Designing a minibinder for an SRPBCC domain-containing protein

The target is an SRPBCC domain-containing protein from Actinomycetes.

Target sequence: MAGVREAGLSRDVGWEIGVSKTLPYQVEEVWQVVSGDPAVWLGEGTRLPDRAGASWTAGDGTRGEVRSRRDHDRIRLTWRPPAWTHDSTVQVAMRATPTGTTVRFHQERLASSAERSAQRTHWQSVMAALEAALARSREEGA

Starting binder sequence: MIQELLDFLAGSTSAQFFEAAAWAQQFEPNSEKFRELLKRLKERMKTAKNADLFEEIIDFLEEQR

Here is the predicted structure of the unmutated complex.
């Protein structure tokens, strides 16, 4: 373990961040993009298998392992870009509401408050990309 | 009620986000009660042990506005 621990390491599970939004799309629509076009949220060149225990990779060298998948509900996986010296855990989850679907990107086991802040920005950008992809899928109205 | 939701959040972890969000969404966006909820969430967050969950709920609600 490197030197004196950062103040943020006093948390039991490491640093974590959640980014959430209710989108005016049905759960089925959201799931189709998240599961069928994983590049939208995991990056260009992503190969995301559909079973727990399988490895996944993205074109930028980010990689991990699928931990669980529940159709129309969530995908949980480990997430480690090549520059990091630690794993993290990411979950995309969704739940139907009367007006659409609440989607949540949650990441835990982050190493610092600075890393947490960077990942908050990252998942905010991913949420916007998901919304854009859903709009493209919803053909008319654009 | 606002107080019941605040107490639920104070006793929750991040794993209870969707339950908290569903409760919070019962407040009509931009209503008087919605504005009061946001105000009280921000006040309670200052002393909450789980400030990250409060932050996420606040951000979520502000996206609804």
């Amino acid at each position: 373990m490197a030197g004196v621990r950062e103040a943020g390491l006093s948390r039991d599970v490491g640093w974590e961040i959640g980014v959430s939004k209710t989108l005016p799309y049905q759960v089925e629509e959201v799931w189709q993009v998240v599961s069928g076009d994983p590049a939208v949220w995991l990056g260009e060149g992503t190969r995301l298998p559909d079973r727990a225990g399988a490895s996944w990779t993205a074109g930028d060298g980010t990689r991990g392992e699928v931990r669980s998948r529940r159709d129309h509900d969530r995908i949980r996986l480990t997430w480690r870009p090549p520059a990091w010296t630690h794993d993290s855990t990411v979950q995309v989850a969704m739940r139907a509401t009367p007006t659409g679907t609440t989607v949540r990107f949650h990441q835990e086991r982050l190493a610092s408050s600075a890393e947490r802040s960077a990942q908050r920005t990252h998942w905010q950008s991913v949420m916007a990309a998901l919304e854009a992809a859903l709009a493209r899928s919803r053909e008319e109205g654009a | 009620m606002i107080q019941e939701l605040l107490d639920f959040l104070a006793g929750s972890t991040s794993a209870q986000f969707f339950e908290a969000a569903a409760w919070a969404q019962q407040f009509e966006p931009n209503s008087e009660k919605f504005r009061e909820l946001l105000k009280r969430l921000k006040e309670r967050m200052k002393t909450a042990k789980n400030a990250d969950l409060f932050e996420e709920i606040i951000d979520f609600l502000e996206e609804q506005r």

Every structure and binding outcome described here is a computed prediction, and none has been measured.

What does E55Y+E56A, in helix 4 of the starting binder, do?

Result: The modelled interface deteriorates, so the starting binder remains the working design, on which each mutant is built and against which it is judged. Y55 rests against target R116 but cannot form E55's salt bridge. A56 gives up a hydrogen bond to target S20 and a salt bridge to R104. The binder also shifts, and its S14 loses hydrogen bonding to R104. Lost charge pairing is a likely cause, though either mutation could be responsible.

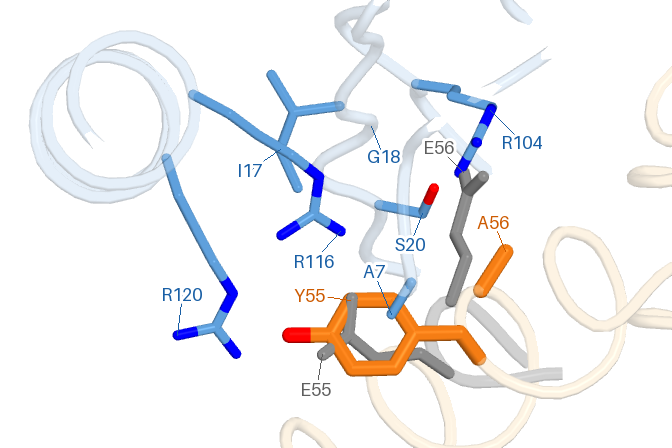
E55Y+E56A near target S20, R104 and R116, with old side chains in gray, new ones in orange and target residues in blue. Only one of the repeated predictions is pictured each time, with dashes for its possible hydrogen bonds; the text counts only contacts that most of the models share.

How does E56A+D59L+F60Y, all in helix 4, fare?

Result: This mutant's modelled interface deteriorates. Y60 uses its hydroxyl to hydrogen-bond with target T22, but A56 and L59 only graze the target, where the acids had paired with its R104 and R120. The new bond may be too little compensation.

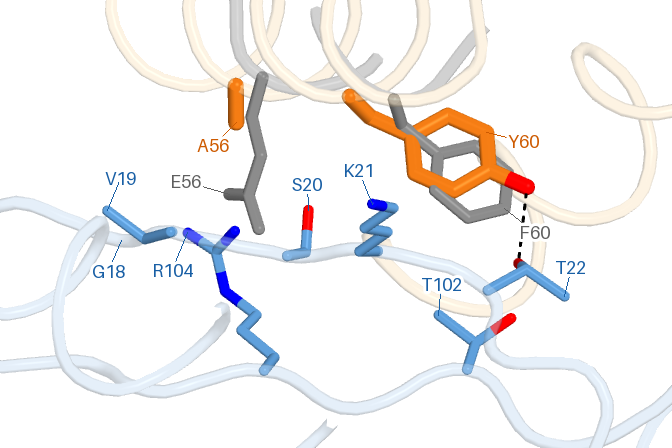
F60Y and E56A beside target S20, K21, T22 and R104.

What follows from E19L, a mutation in helix 2?

Result: The modelled interface deteriorates sharply. Neither side chain makes lasting contact with the target. Elsewhere, binder S14 loses its hydrogen bonding to target R104, while binder E4 and D7 pair with target R74 and E4 nears the like-charged target D73. The contacts do not explain how position 19 causes this.

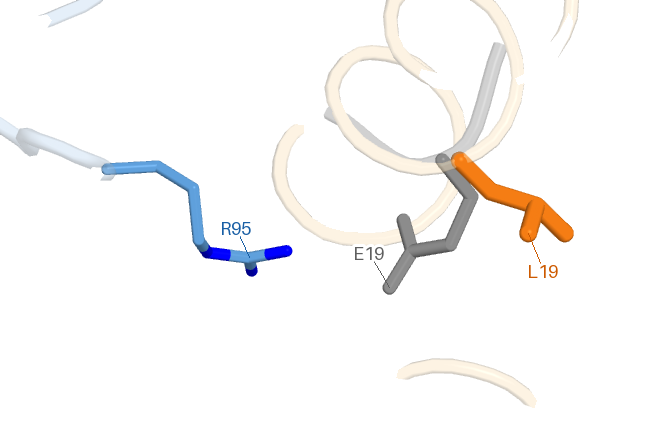
E19L, shown with target R95.

And F18H, one position earlier?

Result: There is a large deterioration in the modelled interface. F18 lies against target A93, M94, R95, T102 and R104, all in strands, and H18 keeps these neighbours except M94. The smaller, more polar ring is probably a poorer match for the alanine, the threonine's methyl group and the arginines' hydrocarbon stems.

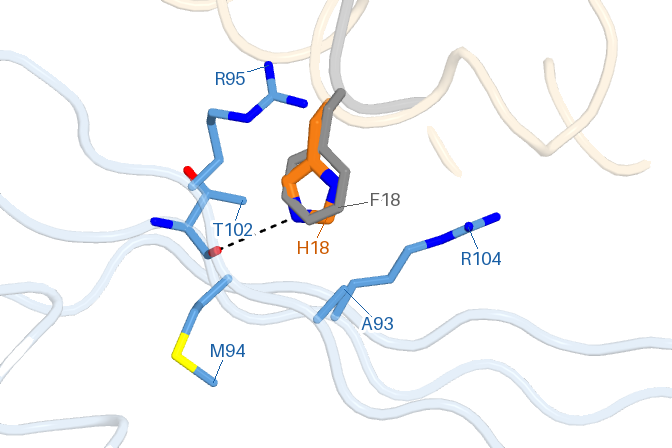
F18H among target A93, M94, R95, T102 and R104.

What happens when E56R reverses a charge in helix 4?

Result: The modelled interface deteriorates greatly, and the binder can no longer be placed reliably. E56 had bonded to target S20 and R104. An arginine here would face another arginine, so repulsion is a reasonable inference.

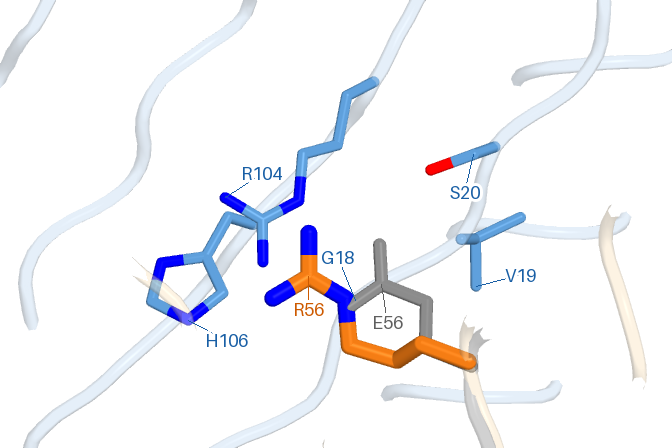
E56R laid onto the working design's pose, near target S20, R104 and H106.

Where does F18W+E19R take the design?

Result: The modelled interface deteriorates. W18 covers the same target residues as F18, R19 has no regular partner, and binder E56 loses its hydrogen bond to target S20. The larger ring may disturb the fit, but its effect cannot be separated from the charge reversal next door.

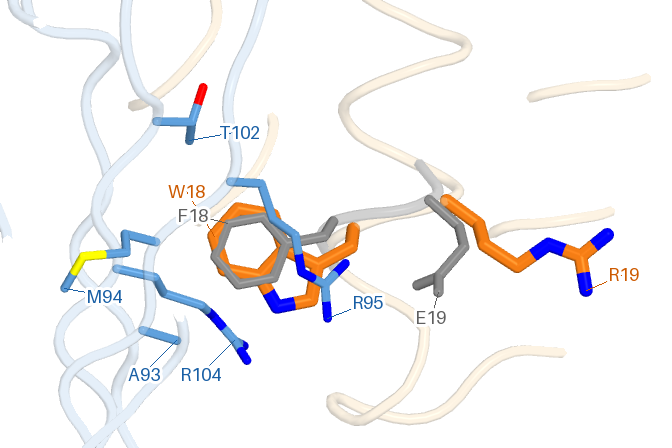
F18W+E19R by target A93, R95, T102 and R104.

What about F18N+Q25R, also in helix 2?

Result: Deterioration of the modelled interface is severe, and no dependable binding arrangement emerges. Small, polar asparagine is unlikely to replace F18's ring on the target strands, and arginine may not keep Q25's hydrogen bond to target T22. Both could contribute.

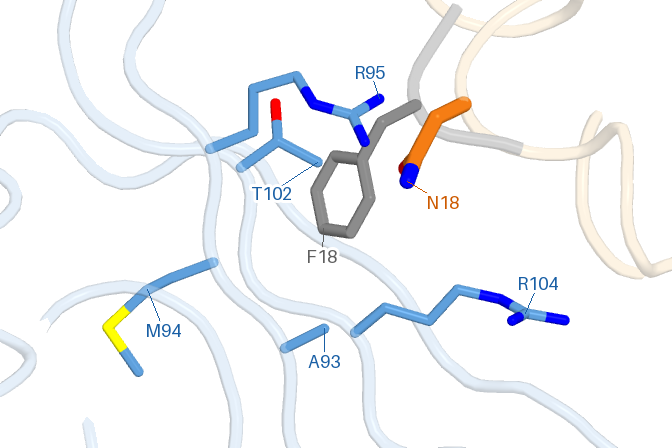
F18N with target A93, M94, R95, T102 and R104.

How does the binder respond to S14G+E19L?

Result: Its modelled interface deteriorates. S14, in a loop, had hydrogen-bonded to target R104 and H106, whereas glycine has no hydroxyl and only brushes R104. L19 finds no steady partner, and binder E56 loses its bond to target S20. Why the setback is smaller than with E19L alone is unclear from the contacts.

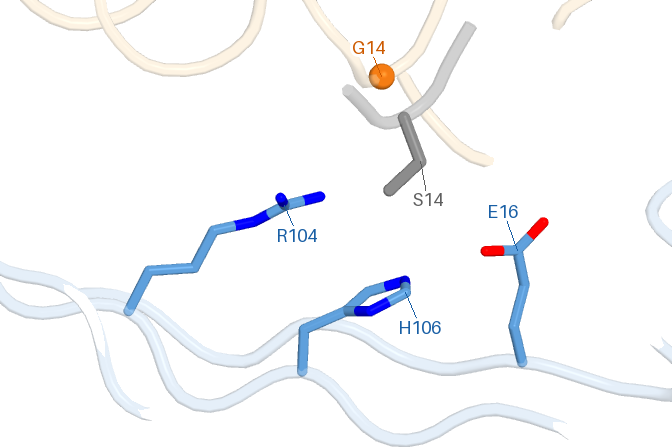
S14G near target E16, R104 and H106.

What does F60L do in helix 4?

Result: The modelled interface improves, and this mutant becomes the working design. L60 still sits against target S20 and K21 but no longer reaches T102. Binder E56 now nestles against target R104, binder E55 gains a salt bridge to target R120, and binder D52 is no longer close to the like-charged target E16. A smaller hydrophobic side chain may let the helix settle more comfortably.

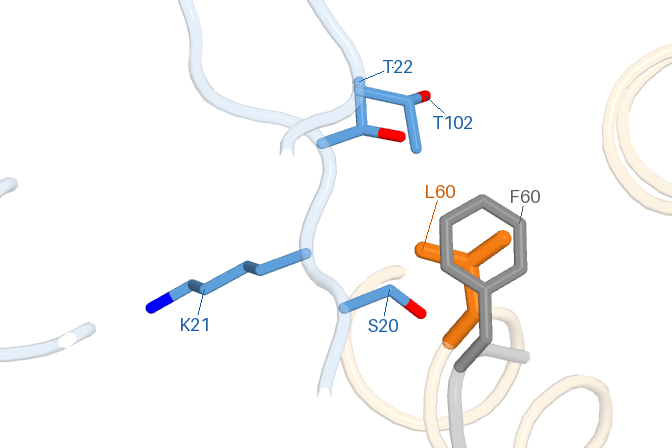
F60L against target S20, K21, T22 and T102.

What comes of S14W+E56L+D59W?

Result: The modelled interface deteriorates steeply, leaving the binder's position uncertain. The original residues bonded to target S20, R104, H106 and R120. Their bulky, largely nonpolar replacements offer the arginines no negative charge and may also crowd the surface.

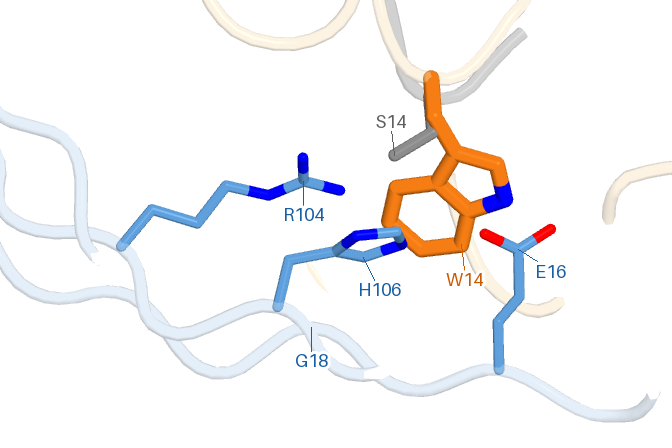
S14W laid onto the working design's pose, near target E16, R104 and H106.

What is the effect of E32P+E63S, in helices 3 and 4?

Result: With this pair the modelled interface improves, and both mutations join the working design. Position 32 has no lasting target contact before or after. S63 stays against target K21 without E63's salt bridge. Binder Q25 gains a hydrogen bond to target T102, while binder E56 loses its bond to target S20. The bridge to K21 seems dispensable, but the contacts do not reveal which mutation helps.

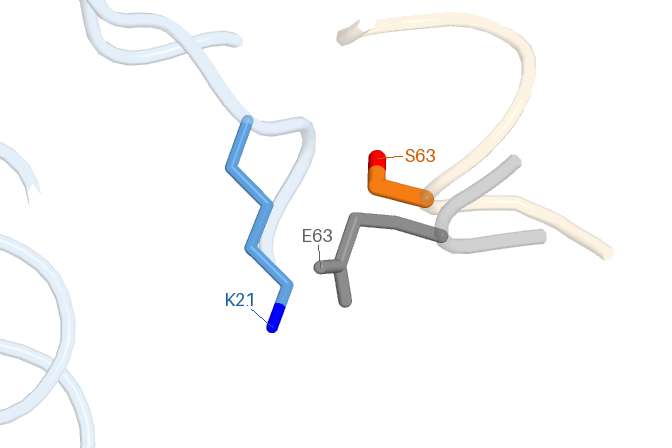
E63S beside target K21.

How does G11R+A20V+D52N, spread over helices 1, 2 and 4, turn out?

Result: The modelled interface improves, and the working design takes all three mutations. Binder positions 11 and 20 make no consistent target contact, and N52, like D52, only skims target E16 and R116. Binder S14 gains a hydrogen bond to E16 and binder E56 regains its bond to target S20, although binder F18 leaves target R104. Removing a negative charge near E16 could help, as could replacing a flexible glycine in a helix, but neither is tested alone.

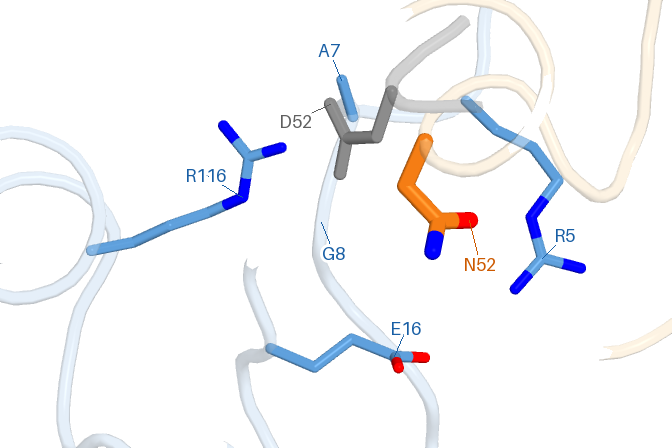
D52N near target E16 and R116.

What does D59P bring to helix 4?

Result: The modelled interface deteriorates, and the mutation is dropped. Proline makes only glancing contact with target R120, where aspartate formed a salt bridge, and binder S14 loses its bond to target E16. Lacking a backbone NH, proline may also strain the helix.

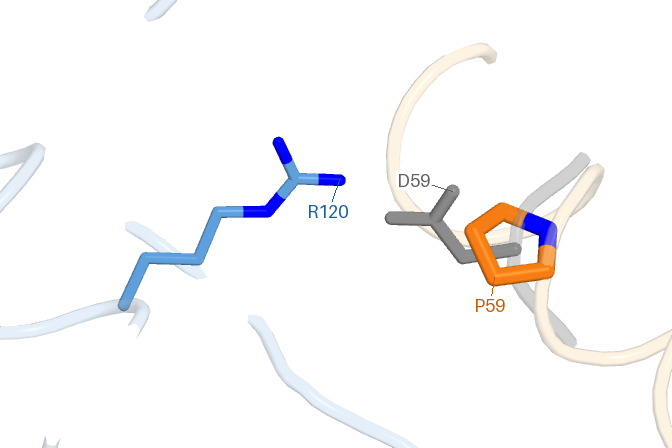
D59P beside target R120.

And the loop mutations A15S+K49S?

Result: The modelled interface is essentially unchanged, so the working design stands. Neither position engages the target steadily, before or after. Binder S14 gains a backbone hydrogen bond to target R104 as binder E56 loses its bond to target S20, perhaps an even trade.

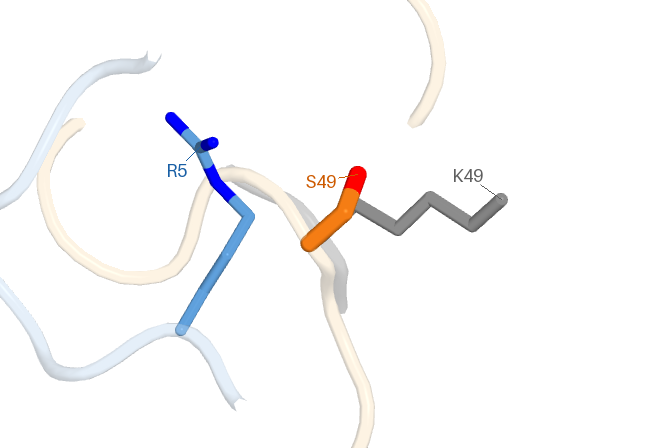
K49S, shown with target R5.

What happens with the three added charges of F18E+A51K+L60D?

Result: The modelled interface deteriorates heavily, with no trustworthy placement of the binder. A51 had no regular target contact, but F18 covered the patch around target A93 and L60 leaned on target K21. Burying carboxylates at these packing sites would strip them of water, a plausible cost even with basic residues nearby.

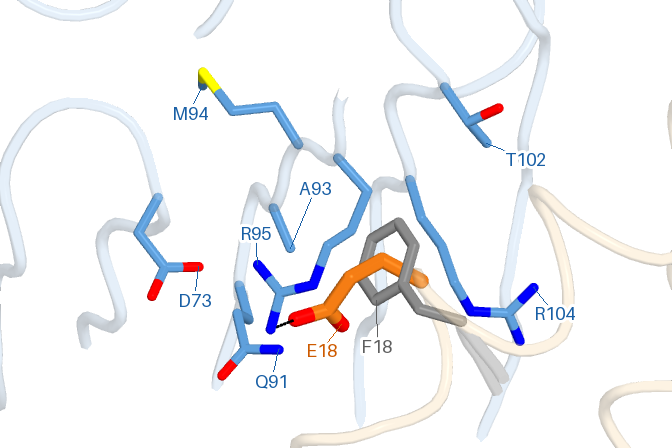
F18E among target A93, M94, R95, T102 and R104.

How does F18Y+E55D+L60F compare with the working design?

Result: By a wide margin, the modelled interface deteriorates. Y18 packs on the same patch and adds hydrogen bonding to the target backbone, D55 pairs with target R116 and R120, and F60 again reaches target S20 and T102. Yet the binder shifts: its Q25 loses the bond to T102, and its E56 loses the bond to S20 and its packing against target R104. The new contacts may come at the expense of the overall fit, with no single mutation clearly to blame.

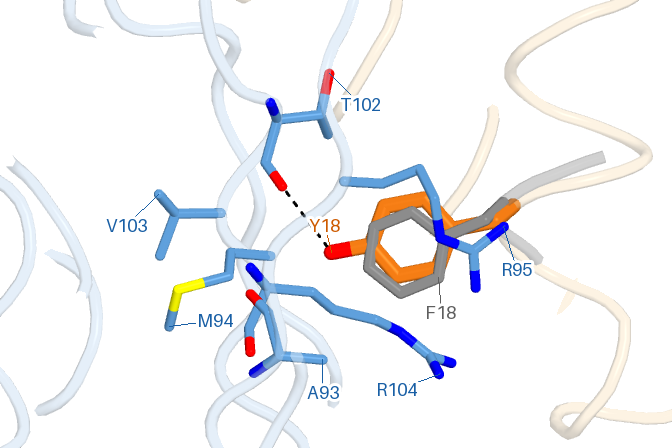
F18Y with target A93, R95, T102 and R104.

The best design overall carries G11R+A20V+E32P+D52N+F60L+E63S, and its modelled interface is confidently predicted and greatly improved over the start.

Final binder sequence: MIQELLDFLARSTSAQFFEVAAWAQQFEPNSPKFRELLKRLKERMKTAKNANLFEEIIDLLESQR

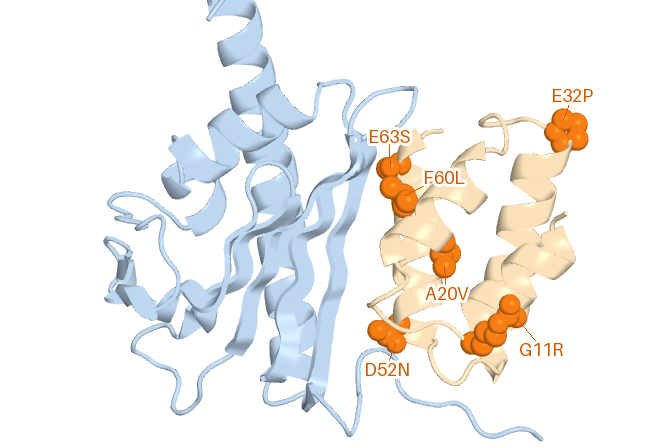
The whole final complex, with the target in pale blue, the binder in pale orange and side chains that differ from the start as orange spheres.

What, then, does this target want from a binder? In helix 2, the predictions favor aromatic packing on the target's strands, with F17 against target S20, T102 and R104, and F18 over target A93, M94, R95 and T102. Every mutant that replaces F18 fares worse, though only histidine is tried alone. Polar side chains flank this core: binder S14 hydrogen-bonds to target E16 and R104, and binder Q25 to target T22 and T102.

In helix 4, the predictions favor acids facing arginines, with binder E55, E56 and D59 meeting target R116, R104 and R120 respectively. Beside target K21, they prefer leucine to phenylalanine at binder position 60 and accept serine at 63. They disfavor a positive charge at 56 and leucine at 19, even though that position has no steady target contact. On the less direct evidence of combined mutations, they also argue against nonpolar replacements for the helix 4 acids, the loss of S14, and charged side chains at 18 and 60.